Side-chain changes in a minibinder against a thioredoxin domain-containing protein

The surface covered by the binder comprised a strand, the loop and helix following it, and several neighbouring loops of a thioredoxin domain-containing protein from Candidatus Veblenbacteria. The binder was a 72-residue helical chain. All structures and changes in binding were computed, and none was checked by experiment.

Target sequence: MPITRLETSDDPWQGSPVAPLVIVEFGDFQCPFCKEAAPILKEVLKRYPEAVKFIYRDFPVSSIHSEAITAAEAANCAYKQGKFWQYHDALFERQDDLGSELYLALAQSLRLDTKEFSNCLLQHQTLAEIQSDFSDGVAAGVSGTPAWFVNGRKIEGVLTFELWQKLIDYLIISEFKQKAPQ

Starting binder, the first running best: QKIFKELNEEFSKMFDAMMEIGQELLKNGKFPAFKNEEDLRKFLDSMLDLFFEFFNEASGSISLEELLKAAQ

Modelled complex:
């Protein structure tokens, strides 16, 4: 399976929907490296508002992160109400407090329908999508989080903003034509 | 503490060393060491793939070490 086809229409995304560069993250809300990477990616999206489409996919390392699956479920329940990215950011900001009390408190603070949110979470309405993301990540060779697929090329770990700039600038020039005056 | 900081600094320098000349040739449209633009792009793609392989190997060692510490 070509790595560039790790993008699905159901996954939450930010940036430009027609961007020449697609970055897919496989992440874990209880992973401290993913927490470290999140604000860096926000700066990347600010720097490249038209060149980058960023997609988040779940890769909960549940063997060592006891809340990773439930946190992903909660974020996807928020996604069903149009608030994935706000919930995503809040989970990383409150990573030390992950637990059932936090998930409801965040839903309340983001003004979600808390009855719908609680039912979604307690009935595991989004678990199958998370399991599918994890399976796809394993099949694609993800071995740790965060893992990034940059137009299908895998890179794992936390990248600084500077390194992101170098990679993105190269990929825009070398693989995809930028509109430039002739 | 940012355990990836030193990795990123080293690989930023490696990226510059491996890729800068090829990027300039692509931008200027001149390919004197290659048959054509396609050959230059194939070479640069190979260099980028190698860069990713080295980075992933180094970062995987860091990630595994941190996971083992967390399990203790």
């Amino acid at each position: 399976m070509p790595i560039t086809r790790l993008e699905t229409s159901d996954d939450p995304w930010q940036g430009s929907p027609v961007a020449p560069l697609v970055i897919v993250e496989f992440g874990d809300f209880q992973c401290p490296f993913c927490k470290e990477a999140a604000p860096i990616l926000k700066e990347v999206l600010k720097r490249y508002p038209e060149a980058v489409k960023f997609i988040y996919r779940d890769f909960p390392v549940s063997s060592i992160h006891s809340e990773a699956i439930t946190a992903a479920e909660a974020a996807n329940c928020a996604y069903k109400q149009g608030k994935f990215w706000q919930y995503h950011d809040a989970l990383f900001e409150r990573q030390d407090d992950l637990g059932s009390e936090l998930y409801l408190a965040l839903a309340q603070s983001l003004r979600l329908d808390t009855k719908e949110f609680s039912n979604c979470l307690l009935q595991h309405q989004t678990l199958a999508e998370i399991q599918s993301d994890f399976s796809d990540g394993v099949a694609a060779g993800v071995s740790g989080t965060p893992a990034w697929f940059v137009n299908g090329r895998k890179i794992e770990g936390v990248l600084t903003f500077e390194l992101w700039q170098k990679l993105i600038d190269y990929l825009i020039i070398s693989e995809f034509k930028q509109k430039a005056p002739q | 503490q940012k355990i990836f900081k030193e990795l990123n600094e080293e690989f930023s320098k490696m990226f510059d060393a491996m890729m800068e000349i090829g990027q300039e040739l692509l931008k200027n449209g001149k390919f004197p060491a290659f048959k054509n633009e396609e050959d230059l792009r194939k070479f640069l793609d190979s260099m980028l793939d190698l860069f990713f392989e080295f980075f992933n190997e180094a970062s995987g060692s860091i990630s595994l070490e941190e996971l083992l510490k967390a399990a203790q």

1. Phe52Ile/Asn56Asp altered the binder's second helix. Phe52 had rested on target Arg153, Lys154, Ile155 and Leu167, while Asn56 hydrogen-bonded to the backbone of Lys154 and Glu156. The variant was predicted to lose much affinity. It could not be placed reliably, but aspartate lacks the amide's hydrogen-bond donor and isoleucine covers less surface than phenylalanine.

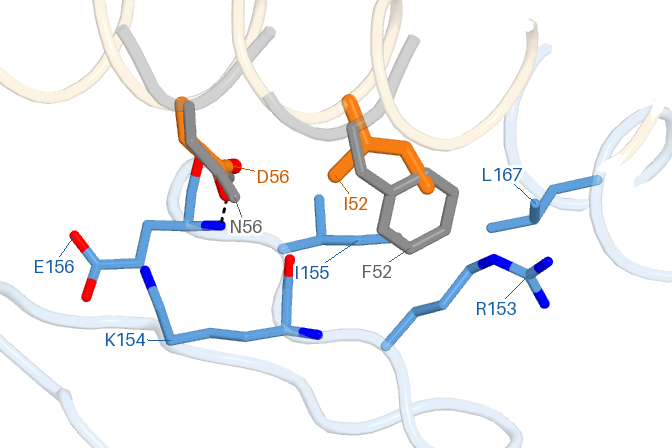
Phe52Ile/Asn56Asp near target Arg153 to Glu156 and Leu167, with old side chains gray, new ones orange and target residues blue. These views use one predicted model apiece and draw its polar contacts as dashes; a bond that most other predictions lack is treated as absent in the text.

2. Phe11Tyr/Phe55Leu changed a residue that grazed target Leu163 and one that lay against Ile155, Leu159 and Leu163. The modelled variant bound far less tightly than the running best. No dependable complex emerged; a smaller side chain or an added hydroxyl may have suited this hydrophobic patch poorly.

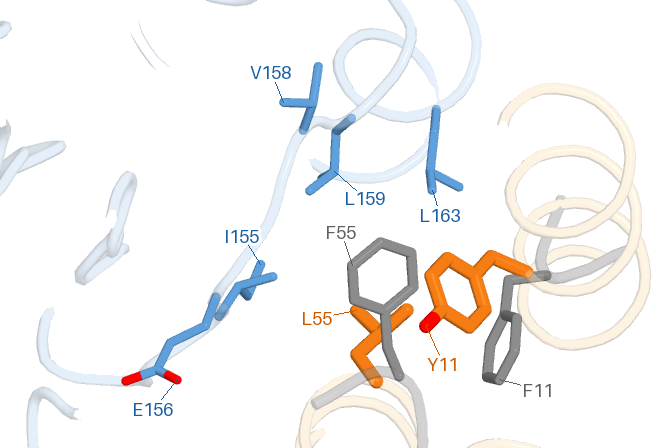
Phe11Tyr/Phe55Leu near target Ile155, Leu159 and Leu163.

3. Phe52Leu/Glu66Arg replaced the ring over the target's strand and a glutamate touching target Phe33. The computed result was a large loss of binding. Arg66 still met Phe33, but Leu52 reached only Arg153 and Ile155, suggesting that leucine could not span strand and helix.

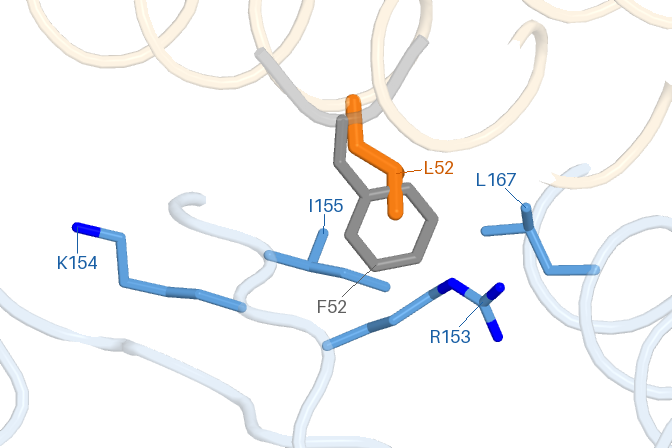
Phe52Leu near target Arg153, Lys154, Ile155 and Leu167.

4. Arg41Tyr/Leu44Phe/Leu48Trp removed a hydrogen bond to the backbone of target Ser174 and two leucines touching Tyr170, with Leu48 also meeting Arg153 and Leu171. The predicted consequence was greatly weakened binding. Tyr41 met target Lys177 and both other rings touched Tyr170, but Trp48 lost Arg153 and Leu171. The added bulk may have fitted poorly.

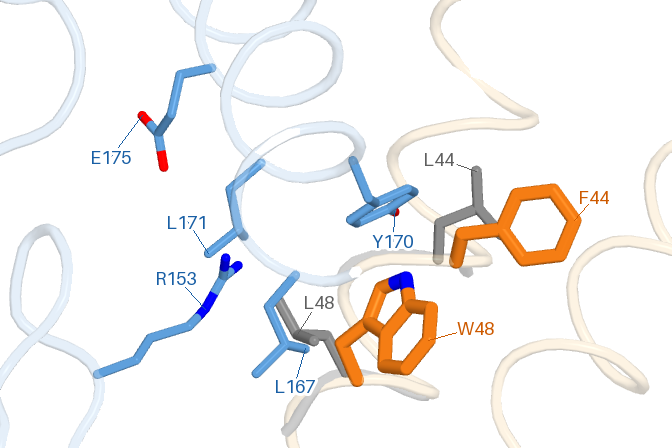
Leu44Phe/Leu48Trp near target Arg153, Tyr170 and Leu171.

5. Asn8Ser/Phe55Val/Asn56Trp changed Asn8, which hydrogen-bonded to the backbone of target Val158 and Thr160, along with the ring on Leu159 and the asparagine bonded to the strand. Affinity was expected to fall steeply. The binder's position became uncertain, plausibly because polar and hydrophobic anchors were disturbed together.

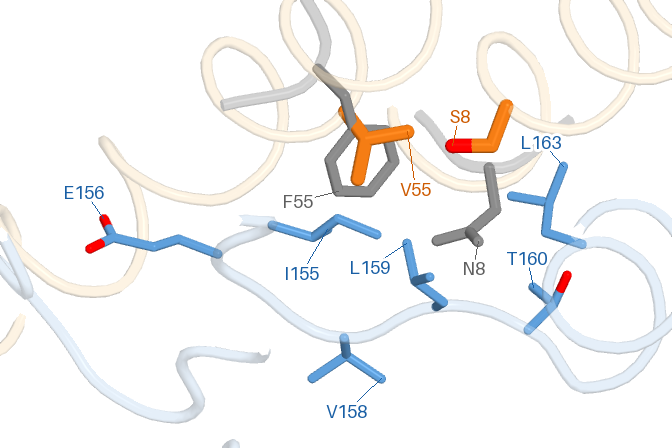
Asn8Ser/Phe55Val near target Ile155, Val158, Leu159 and Thr160.

6. Arg41Lys/Phe55Met exchanged the hydrogen-bond partner of target Ser174 and the ring against Ile155, Leu159 and Leu163. In the prediction, this variant bound much more weakly than the running best. No trustworthy arrangement was found. Since lysine preserved the charge, suspicion fell on the missing ring, although it was never tested alone.

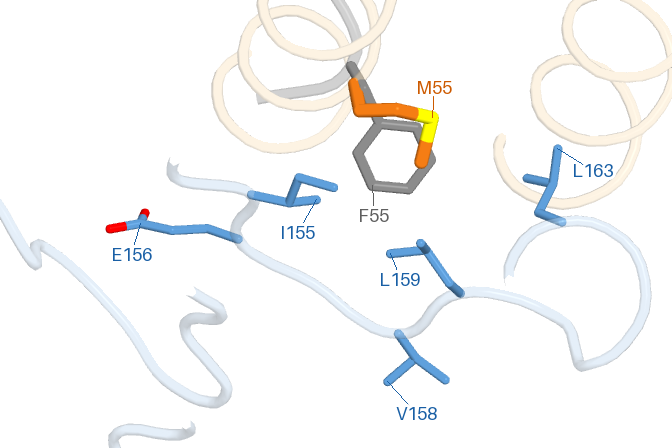
Phe55Met near target Ile155, Leu159 and Leu163.

7. Ser59Ala/Glu66Tyr removed a hydrogen bond to the backbone of target Glu156 and the glutamate beside target Phe33. The computed result was essentially no change in binding, and the running best stood. Ala59 only brushed the target, whereas Tyr66 touched target Pro32, Phe33 and Ile64 and hydrogen-bonded to His65, perhaps offsetting the lost bond.

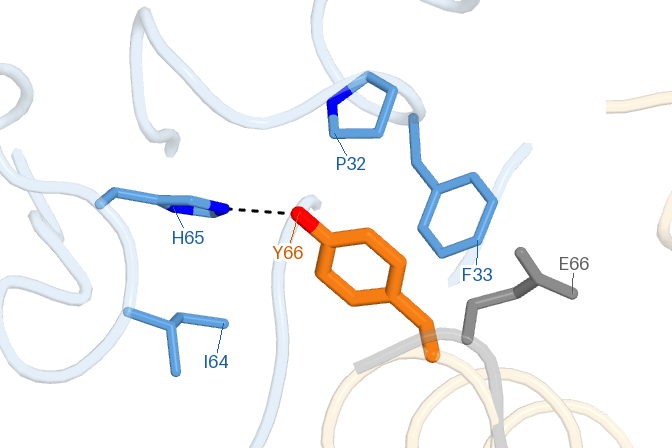
Glu66Tyr near target Pro32, Phe33, Ile64 and His65.

8. Phe15Leu/Phe52His replaced a first-helix ring lying on target Lys166, Leu167 and Tyr170, together with the ring over the strand. Sharply weakened binding was the modelled consequence. The complex was not reliably defined, though polar histidine seemed a poor partner for target Ile155 and Leu167.

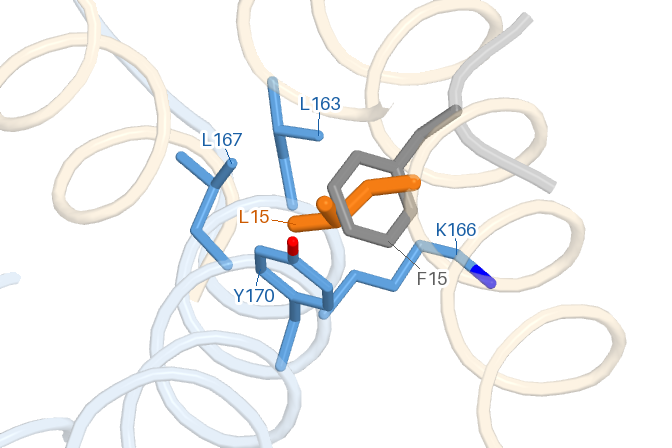
Phe15Leu, laid onto the earlier design's pose, near target Lys166, Leu167 and Tyr170.

9. Asp49Gly/Ser59Ala deleted a salt bridge to target Arg153 and the hydrogen bond to Glu156. The variant was predicted to lose a great deal of affinity. It had no credible placement. Ala59 had been tolerated alongside Tyr66, so the likelier cause was Gly49, which removed a charge and could loosen the helix.

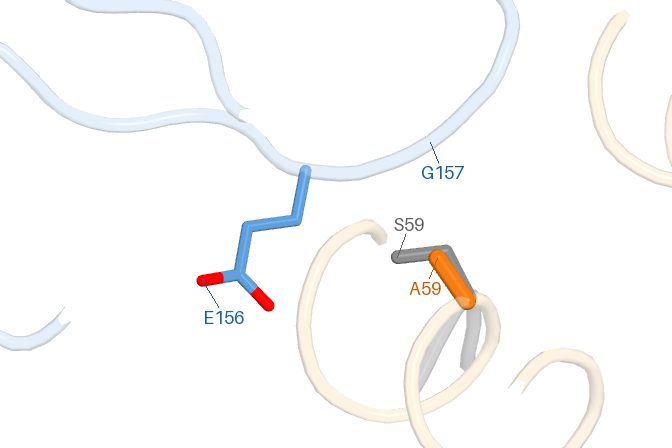
Ser59Ala near target Glu156 and Gly157.

10. Ile3Thr/Gly22Arg changed a loop residue touching target Phe33 and a first-helix glycine with no lasting contact. The modelled variant bound more tightly and became the running best. Thr3 made no persistent contact and Arg22 merely grazed target Ile173, so contacts did not explain the gain. Replacing glycine may have steadied the helix.

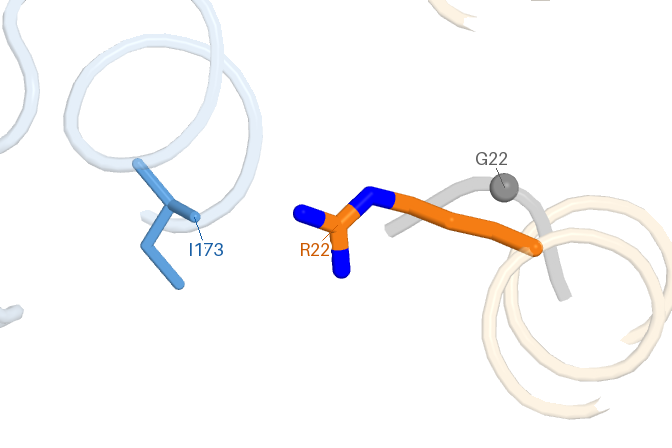
Gly22Arg near target Ile173.

11. Ser63Ile/Ala70Glu altered a second-helix serine that skimmed target Phe33 and an alanine without a regular partner. The computed result was an improvement in binding, and both mutations were carried forward. Ile63 lay against target Phe33 and Gly144, while Glu70 touched target Pro32 and hydrogen-bonded to His65. Together they probably secured this end of the interface.

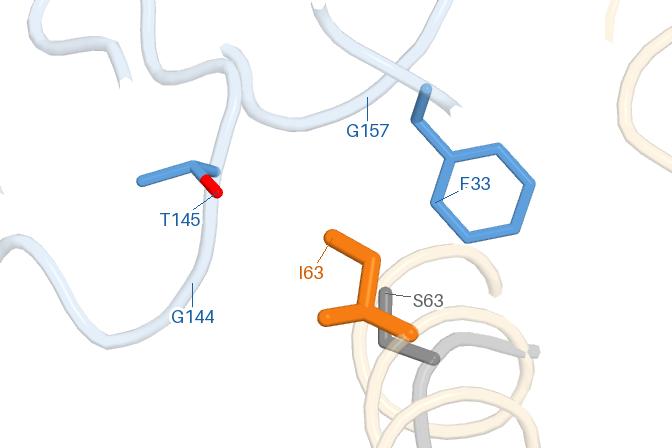
Ser63Ile near target Phe33 and Gly144.

12. Asn8Met/Phe52Tyr/Glu66Tyr replaced the asparagine bonded to target Val158 and Thr160, the ring over the strand, and the glutamate on target Pro32 and Phe33. The predicted consequence was much weaker binding. Tyr66 bonded to target His65, but Tyr52 lost Lys154, and Met8 touched the loop without hydrogen bonds. Tyr66 having been tolerated earlier, the other mutations seemed more likely responsible.

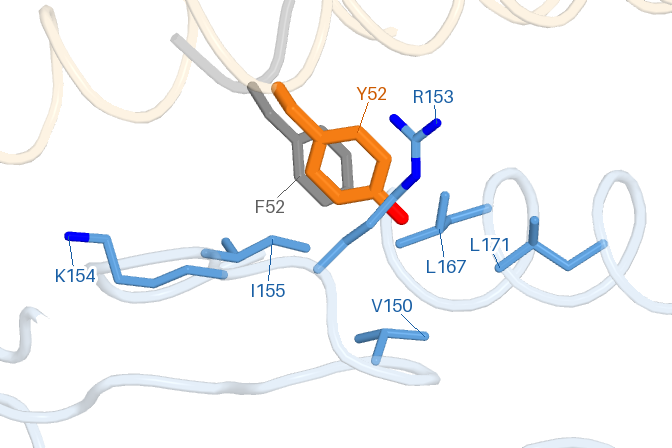
Phe52Tyr near target Arg153, Lys154, Ile155 and Leu167.

13. Asn8Leu/Ser12Trp changed the same asparagine and a serine then hydrogen-bonded to target Lys166. A large drop in affinity was predicted. The binding geometry was unresolved, but leucine cannot reproduce the amide's bonds, and tryptophan may have crowded a polar site.

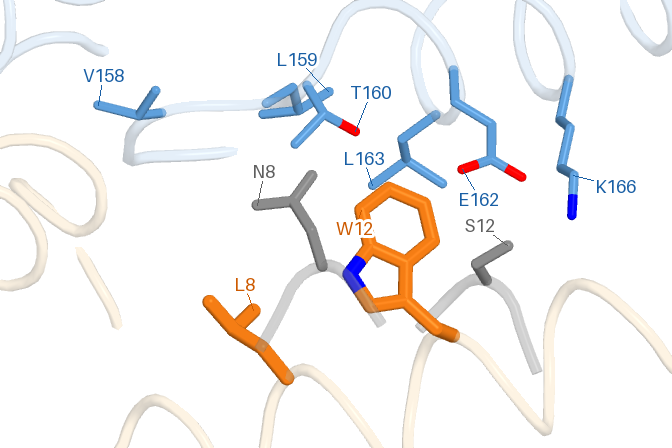
Asn8Leu/Ser12Trp, laid onto the earlier design's pose, near target Val158, Thr160, Glu162 and Lys166.

14. Ser12Gln/Phe15Tyr altered that serine and the ring on target Lys166, Leu167 and Tyr170. The variant was computed to bind far less tightly than the running best. No convincing complex formed; both replacements were larger and may have lacked room against the target's helix.

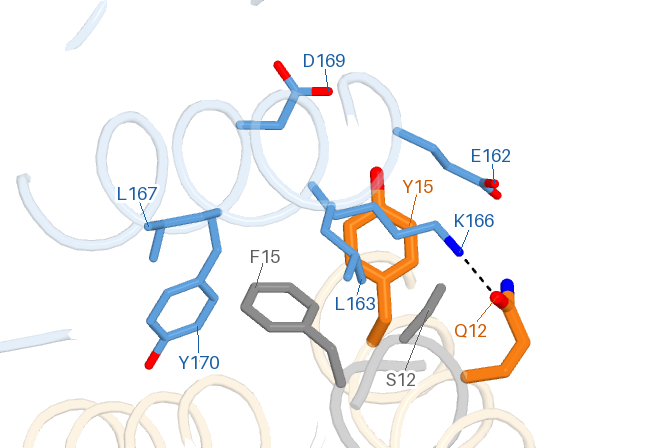
Ser12Gln/Phe15Tyr near target Glu162, Lys166, Leu167 and Tyr170.

15. Phe15Met/Met19Leu/Asp45Met replaced that ring, a methionine touching target Tyr170, and an aspartate hydrogen-bonded to Tyr170. The modelled result was improved binding, and the variant became the running best. Met15 kept the ring's partners, Leu19 added target Lys166, and Met45 lay along Arg153, Leu171, Ser174 and Glu175. Broader packing and removal of an acid near Glu175 may both have helped, but no mutation was isolated.

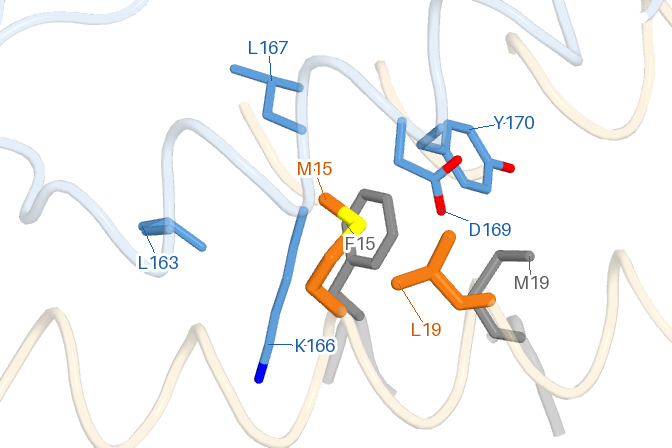
Phe15Met/Met19Leu near target Lys166, Leu167 and Tyr170.

The best design overall carried Ile3Thr/Phe15Met/Met19Leu/Gly22Arg/Asp45Met/Ser63Ile/Ala70Glu. It was predicted to bind far better than the start, with a confidently modelled interface.

Final binder: QKTFKELNEEFSKMMDAMLEIRQELLKNGKFPAFKNEEDLRKFLMSMLDLFFEFFNEASGSIILEELLKEAQ

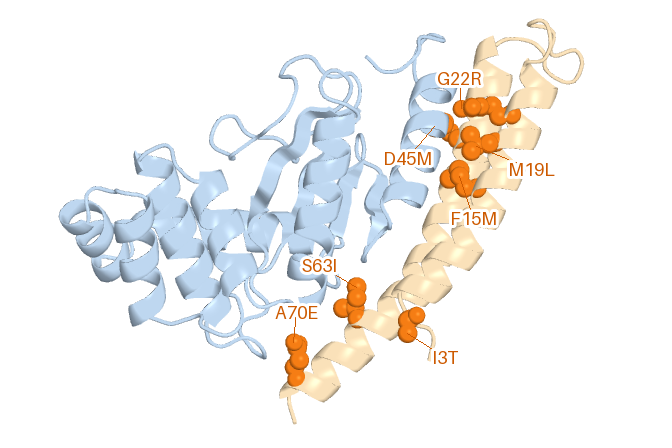
The final complex, with the target pale blue, the binder pale orange and side chains differing from the start as orange spheres.

The predictions favored keeping the binder's Phe52 and Phe55 on the hydrophobic surface around target Ile155, Leu159 and Leu167, Asn8 and Asn56 as partners for the target's backbone, and Asp49 opposite Arg153. Along the target's helix, they favored a small polar residue at binder position 12, nonpolar methionine or leucine at 15, 19, 44, 45 and 48, and arginine at 22. At the loops bearing target Phe33 and His65, they favored isoleucine at binder position 63 and glutamate at 70. They disfavored replacing the central rings or asparagines, adding bulky aromatics beside target Tyr170, and introducing glycine into a helix. Because mutations always came in groups, each preference remained an inference.